Substitutions in a minibinder against a molybdopterin synthase sulfur carrier subunit

A phenylalanine just ahead of a glycine-rich C-terminal tail was the most distinctive residue of the site on the target, the molybdopterin synthase sulfur carrier subunit of an Actinomycetes bacterium. The site also took in a largely hydrophobic strand surface and neighbouring loops, which an 87-residue minibinder met with its first two helices. All structures and binding effects described here were computed, and none was measured.

Target sequence: MQQVQVHLFAGARATSSDVIEVSPGTLTSVLEQCIAKYPSLSQAIPQCAYLVNGLTCGDMEQEISAGSRVDVLPRFAGGA

Starting binder sequence: NPAALVSAAERRVRSRILLGLAYLYDFLERLRARLGGKHPGIASLEQKIRNAIRKTLDGEGSVRELIREHPELAREFPRLVAAIARQ

This is the structural model for those sequences.
Amino acid sequence: MQQVQVHLFAGARATSSDVIEVSPGTLTSVLEQCIAKYPSLSQAIPQCAYLVNGLTCGDMEQEISAGSRVDVLPRFAGGA
Amino acid sequence: NPAALVSAAERRVRSRILLGLAYLYDFLERLRARLGGKHPGIASLEQKIRNAIRKTLDGEGSVRELIREHPELAREFPRLVAAIARQ
């Protein structure tokens, strides 16, 4: 209940973990905490899409409450 | 019946599809790794799922098309499917 669970999928987790627990905060803060724990994520996470409690979230300033789940998945942007 | 309620329903459907695709992609990537990394059949399926994730994130395809392509989700969203069918 005190933490936010961040679930990382496929290439989004680089060489880190499937799940990372971090403190509540903005989506930006949650992702920065993940990178602080696993620096390899600095290249992967900015290229990802994010779900907050099962809903797509493009608002990096959205507050993520304790007990929330964030899913981080590859965007596969750039097409060709 | 405001347009905002329809948009919220579409976001929920797209989000559920995205999560399901992410789990499936992650499973297939790991399966291919266990099988030695070069499995053209699994790699081809991974490519199709990558394209589906990209399209869903980019807002491509109507919710009707997404449900048609992912019929396994019809049980999860029966009222939305019915509403789309009435359009």

Each design was made from the current lead, initially the starting binder, and compared with it. All substitutions were in the binder.

Design 1 combined Tyr25Leu, Asp26Arg and Glu29Arg. Tyr25 had rested on target Ala10 and Phe76, and Glu29 on Ala10, while Asp26 had hydrogen-bonded to the Ala10 backbone and formed a salt bridge with target Arg13. The design came out behind in the prediction. Leu25 kept only Phe76, Arg29 grazed the target, and Arg26 turned to target Leu8, Phe9 and Asp18. Its new salt bridge with Asp18 perhaps did not repay the loss of the aspartate's polar contacts.

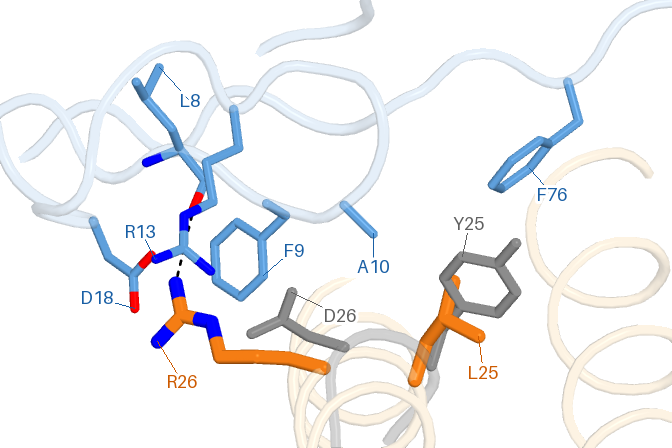
Asp26Arg and Tyr25Leu near target Phe9, Ala10, Arg13, Asp18 and Phe76, with old side chains gray, new ones orange and target residues blue. In every panel, a dashed line is a polar contact in that particular model; some don't hold up in repeat predictions, and the text doesn't count them.

Design 2 carried Arg12Phe, Arg30Asp and Arg54Tyr. Arg12 had lain against target Leu55 and Arg54 against target Phe76; Arg30 had paired with target Asp18, despite the like charge of target Arg13 nearby. The set was predicted to weaken binding. Phe12 retained Leu55, but Asp30 found no stable partner and Tyr54 shifted to target Ala77 and Gly78. Losing the Asp18 pairing and the Phe76 contact may have outweighed a new salt bridge from binder Glu29 to Arg13.

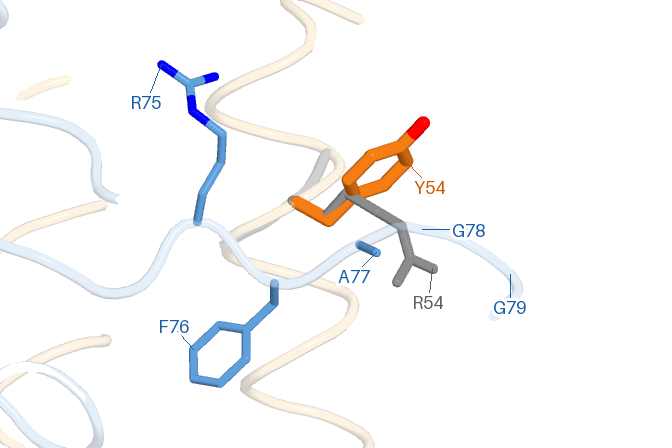
Arg54Tyr beside target Arg75, Phe76, Ala77, Gly78 and Gly79.

In design 3, Leu18Ile, Leu19Arg and Arg50Glu were introduced. Leu18 had only brushed the target, Leu19 had sat on target Phe9, Leu51 and Asp71, and Arg50 had touched target Phe76. Predicted binding was far weaker. Ile18 and Glu50 behaved much like their predecessors, whereas Arg19 kept only Leu51. A charged group on this largely hydrophobic patch was the likeliest cause.

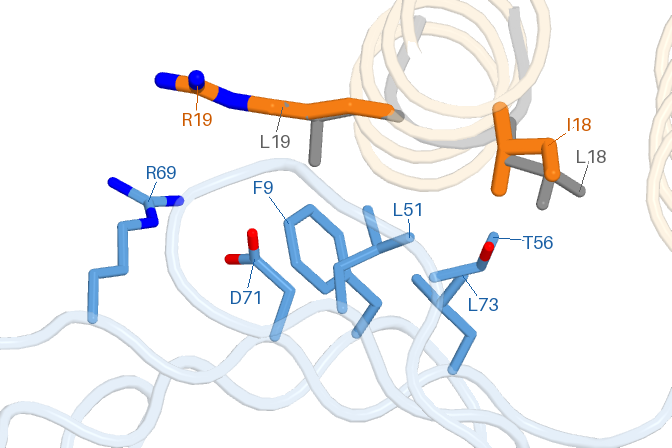
Leu19Arg and Leu18Ile with target Phe9, Leu51, Asp71 and Leu73.

Design 4 brought together Ser15Ala, Glu29Phe and Arg50Gln. Ser15 had contacted target Leu55 and hydrogen-bonded to the backbone of target Thr56; Glu29 and Arg50 had touched target Ala10 and Phe76, respectively. This design fell far behind in the prediction. Gln50 stayed on Phe76, but Phe29 made no lasting contact and Ala15 hardly reached the target. Removal of the serine hydroxyl, and its hydrogen bond, plausibly contributed.

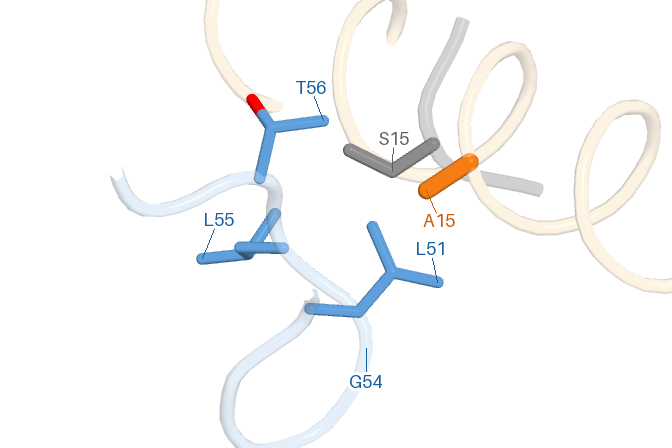
Ser15Ala near target Leu51, Gly54, Leu55 and Thr56.

Design 5 altered the second helix with Ile53Phe, Arg54Tyr and Leu57Ser. Ile53 and Arg54 had flanked target Phe76, and Leu57 had covered target Ala49 and Arg75. The combination was predicted to be deleterious. Phe53 added target Leu73 and Pro74, but Tyr54 left Phe76 for the tail beyond it and Ser57 lost contact. The small polar serine probably could not replace the leucine's packing.

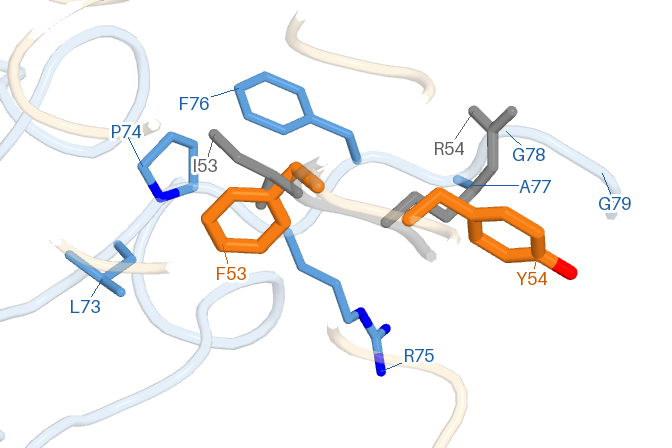
Arg54Tyr and Ile53Phe with target Leu73, Pro74, Phe76 and the Ala77 to Gly79 tail.

Design 6 contained Leu5Ser, Arg30Lys and Arg50Glu. Leu5 had no consistent target contact, Arg30 had bridged to target Asp18, and Arg50 had leaned on target Phe76. The predicted effect was neutral, and the starting binder remained the current lead. Lys30 preserved the salt bridge and Glu50 the Phe76 contact, while Ser5 stayed unengaged. Either basic residue apparently served at position 30, whereas position 50 tolerated charge reversal.

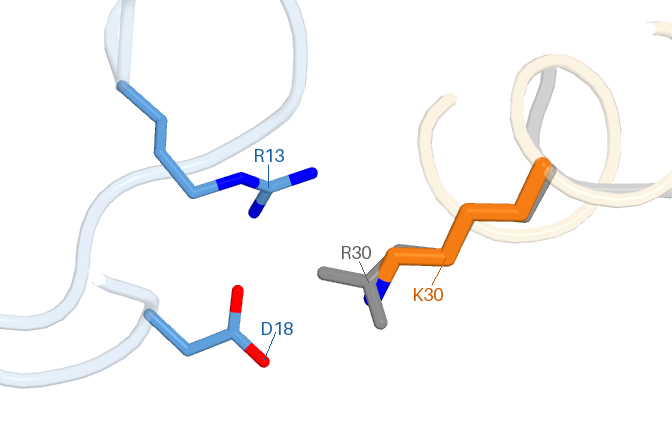
Arg30Lys between target Arg13 and Asp18.

Tyr23Ile, Arg30Asp and Arg50Gly made up design 7. Tyr23 had packed against target Phe9 and hydrogen-bonded to target Arg69, while the two arginines had engaged target Asp18 and Phe76. The prediction placed it behind the current lead. Ile23 kept Phe9 but had no hydroxyl for Arg69, Asp30 was unpaired, and Gly50 scarcely met Phe76. Any of these losses could have mattered.

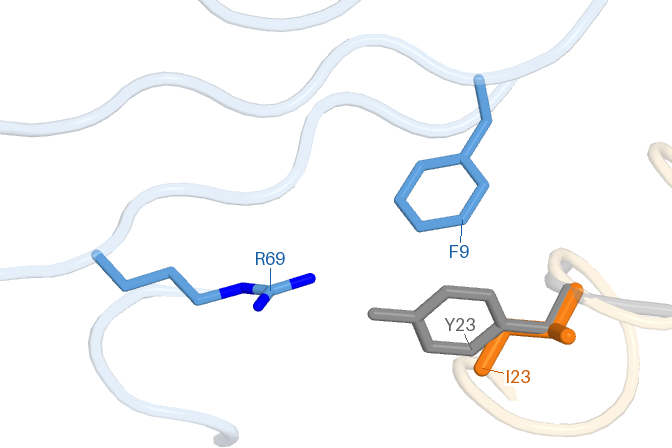
Tyr23Ile next to target Phe9 and Arg69.

Design 8 used Ala22Gln, Glu29Ser and Arg50Lys. Ala22 had fitted against target Phe9 and Leu73, Glu29 against target Ala10, and Arg50 against target Phe76. These substitutions were predicted to weaken binding. Gln22 kept its neighbours and added a hydrogen bond to the backbone of target Pro74, and Lys50 retained Phe76. However, Ser29 disengaged and binder Leu19 lost target Asp71, so the bulkier glutamine may have nudged the helix.

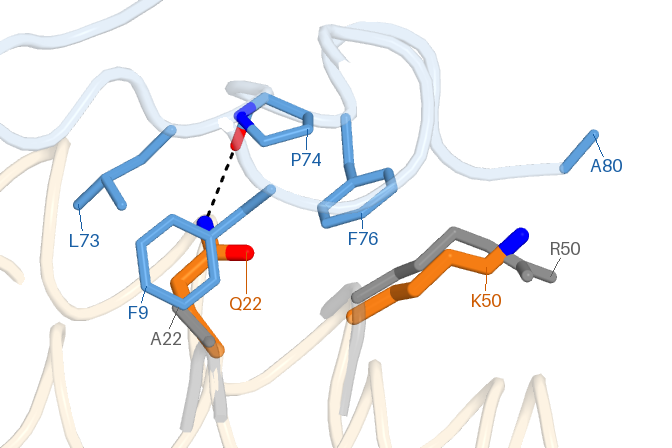
Ala22Gln and Arg50Lys with target Phe9, Leu73, Pro74 and Phe76.

Design 9 combined Arg50Glu, Ile53Met and Val63Thr. Arg50 and Ile53 had both touched target Phe76, while Val63, in the third helix, had no regular target contact. The design came out ahead in the prediction and became the current lead. Glu50 held Phe76, Met53 reached target Pro74 as well as Phe76, and binder Arg54 gained target Gly78; Thr63 remained unengaged. Since Arg50Glu had been part of a neutral set, the flexible methionine was a plausible, though unisolated, source of the gain.

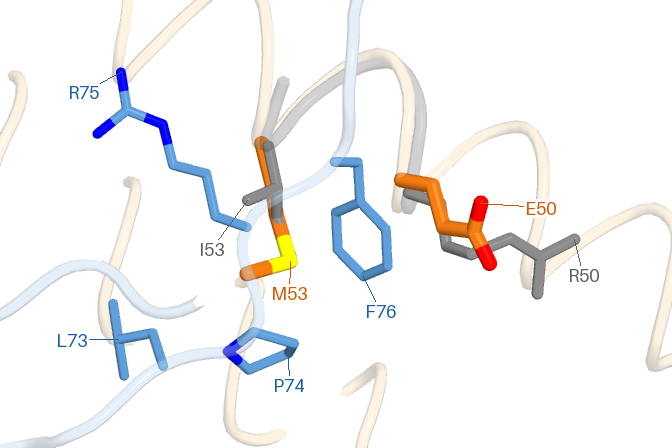
Ile53Met and Arg50Glu around target Leu73, Pro74, Arg75 and Phe76.

Design 10 introduced Asp26Glu, Glu29Arg and Arg30Asn. Asp26 had engaged target Arg13 and the Ala10 backbone, Glu29 had touched Ala10, and Arg30 had paired with target Asp18. Weaker binding was predicted. Glu26 kept the aspartate's interactions and added target Phe9, and Arg29 stayed on Ala10. The longer acid, however, approached Asp18, with which Asn30 could not form a salt bridge, probably worsening the local charge balance.

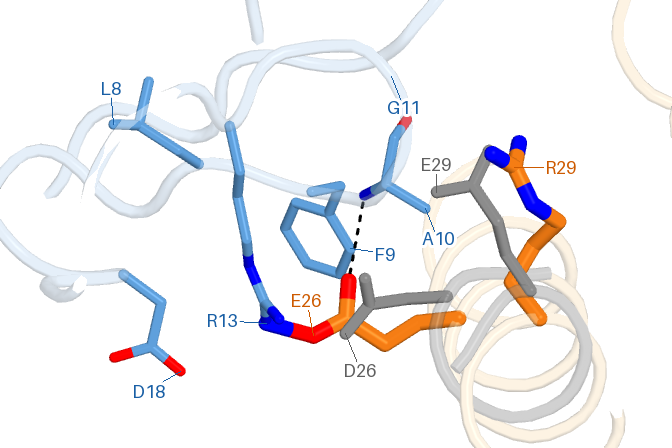
Asp26Glu and Glu29Arg near target Phe9, Ala10, Arg13 and Asp18.

Design 11 carried Arg11Leu, Ser15Lys and Tyr25Ile. Arg11 and Ser15 had both hydrogen-bonded to the backbone of target Thr56, with Ser15 also touching Leu55, and Tyr25 had contacted target Ala10 and Phe76. The set was predicted to be strongly deleterious. No reliable binding arrangement emerged, so new contacts could not be assigned. One possibility was that lysine did not fit the space occupied by serine.

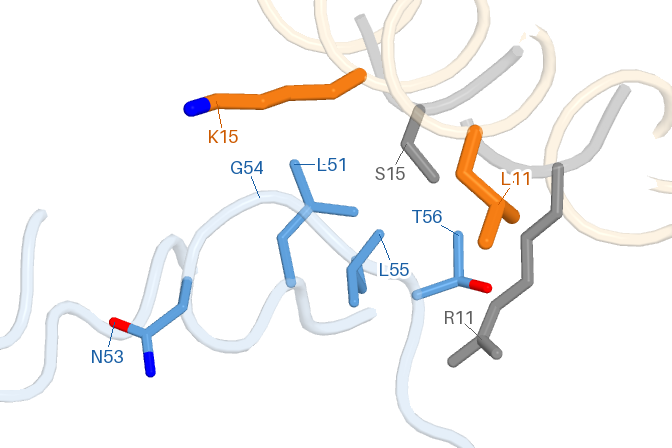
Ser15Lys and Arg11Leu by target Leu51, Gly54, Leu55 and Thr56.

In design 12, the substitutions were Val6Phe, Tyr25His and Glu29Val. Val6 had no persistent target contact, Tyr25 had spanned target Ala10 and Phe76, and Glu29 had touched Ala10. They were predicted to strengthen binding, and this design took over as the current lead. His25 kept Phe76, Val29 only skimmed Ala10, and Phe6 remained unengaged. A salt bridge appeared between binder Asp58 and target Arg75 and may have helped, but the substituted residues' own contacts did not explain the gain.

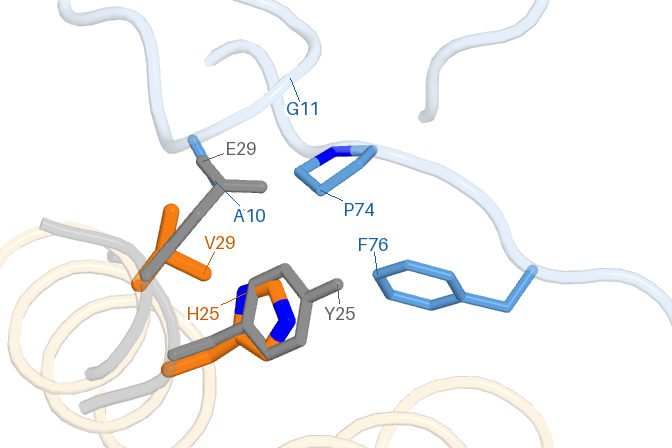
Tyr25His and Glu29Val with target Ala10, Gly11, Pro74 and Phe76.

Design 13 comprised Leu18Met, Glu50Asp and Arg54Tyr. In the current lead, Leu18 had rested on target Leu73, Glu50 on target Phe76, and Arg54 along target Phe76, Ala77 and Gly78. It came out far behind in the prediction. Met18 and Asp50 kept their partners, but Tyr54 only grazed Phe76, and binder His25 and Met53 both lost that ring. The rigid tyrosine may have disrupted the packing around Phe76, consistent with its poor hold on that residue in earlier designs.

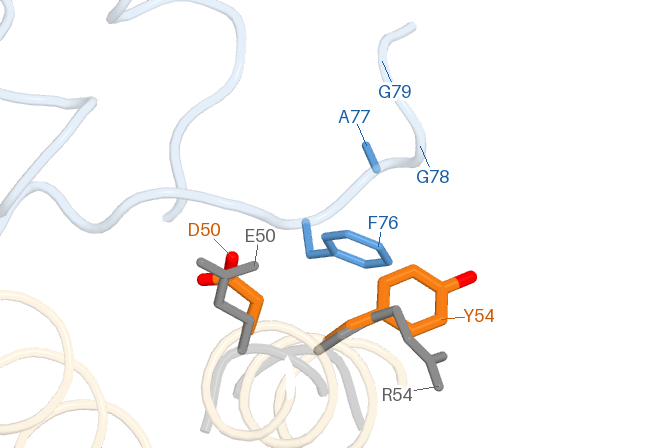
Arg54Tyr and Glu50Asp beside target Phe76, Ala77, Gly78 and Gly79.

Ala22Val, Asp26Met and Arg30Val formed design 14. Ala22 had touched target Phe9 and Leu73, Asp26 had engaged target Phe9, Ala10 and Arg13, and Arg30 had paired with target Asp18. Binding was predicted to weaken sharply, and the complex could not be modelled with confidence. Removing the charged partners of Arg13 and Asp18 while adding branched bulk at position 22 offered a likely explanation.

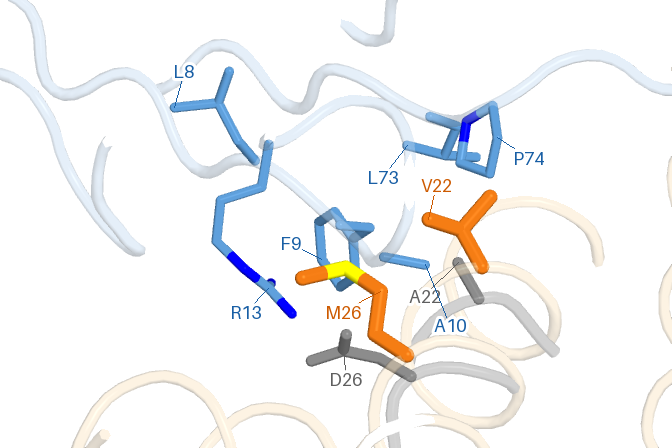
Asp26Met and Ala22Val, laid onto the earlier design's pose, near target Phe9, Ala10, Arg13 and Leu73.

Design 15 contained Ala3Asp, Ala8Pro and Pro71Ala. None of the original residues, in the N-terminal loop, first helix and third helix respectively, had made steady contact with the target. The set was predicted to be beneficial and was carried forward as the current lead. Asp3 formed a hydrogen bond with target Thr56, while Pro8 and Ala71 stayed unengaged. This added anchor may have helped, although effects on the binder's own fold could not be excluded.

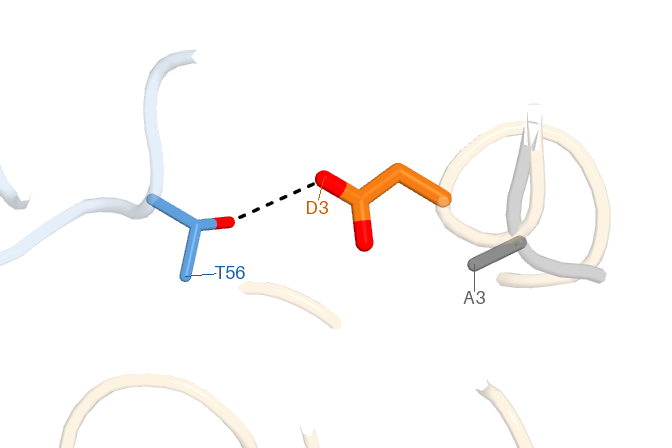
Ala3Asp near target Thr56, with the old binder laid onto the new pose.

Design 16 combined Ala22Pro, Tyr23Val and Glu50Asp. Ala22 had met target Phe9 and Leu73, Tyr23 target Phe9 and Arg69, and Glu50 target Phe76. The prediction put it far behind. Asp50 retained Phe76, but Pro22 kept only Phe9 and Val23 lost contact. Binder Arg12 and Ser15 also let go of target Leu55, and Ser15 of Thr56, suggesting that a mid-helix proline had distorted the first helix.

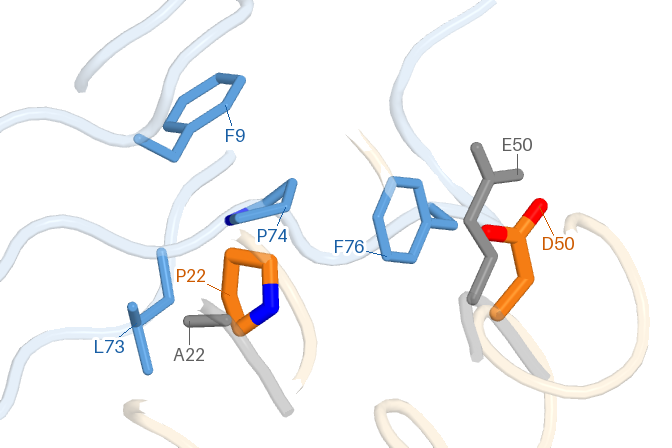
Ala22Pro and Glu50Asp with target Phe9, Leu73, Pro74 and Phe76.

Design 17 introduced Asp3Gly, Arg11Ser and Arg30Trp. Asp3 had hydrogen-bonded to target Thr56, Arg11 had by then only brushed target Leu55 and Thr56, and Arg30 had paired with target Asp18. The substitutions were predicted to be deleterious. None of the new residues held a stable contact, although binder Val29 settled onto target Ala10. The lost hydrogen bond and salt bridge probably accounted for the decline.

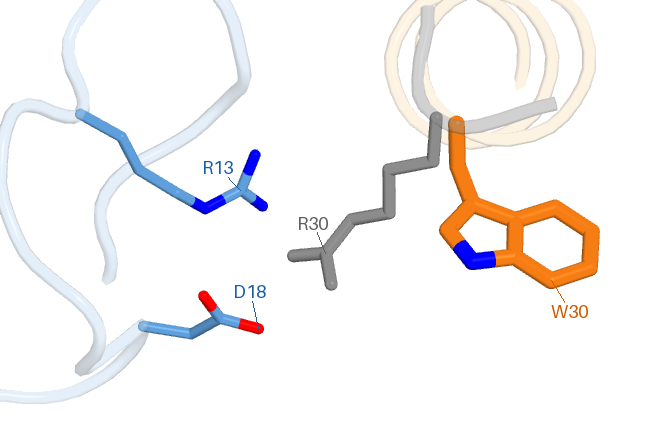
Arg30Trp near target Arg13 and Asp18.

Design 15 was the best overall, with a confidently modelled interface, and came out far ahead of the starting binder in the prediction. It carried Ala3Asp, Val6Phe, Ala8Pro, Tyr25His, Glu29Val, Arg50Glu, Ile53Met, Val63Thr and Pro71Ala.

Final binder sequence: NPDALFSPAERRVRSRILLGLAYLHDFLVRLRARLGGKHPGIASLEQKIENAMRKTLDGEGSTRELIREHAELAREFPRLVAAIARQ

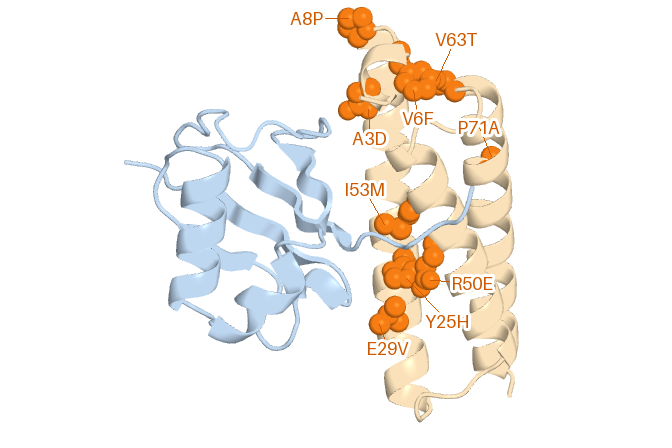
The whole final complex, with the target pale blue, the binder pale orange and side chains that differ from the start shown as orange spheres.

Because substitutions were made in groups, preferences at single positions remained inferences. Along the first helix, the predictions favored hydrophobic packing on target Phe9, Leu51 and Leu73, supplied by binder Leu18, Leu19 and a small Ala22, with Tyr23 also hydrogen-bonding to target Arg69. They favored small polar partners for target Thr56, namely binder Ser15 and Asp3. The charged edge of the site appeared to suit aspartate at binder position 26, facing target Arg13 and the Ala10 backbone, and arginine or lysine at position 30, facing target Asp18. Target Phe76 was best enclosed by binder His25, Glu50, Met53 and Arg54, with Leu57 covering target Ala49 nearby.

The predictions disfavored designs with a charge at binder position 19, a larger residue or proline at 22, tyrosine at 54 or serine at 57, and those that replaced Ser15, Tyr23 or Asp26 or removed the positive charge at 30.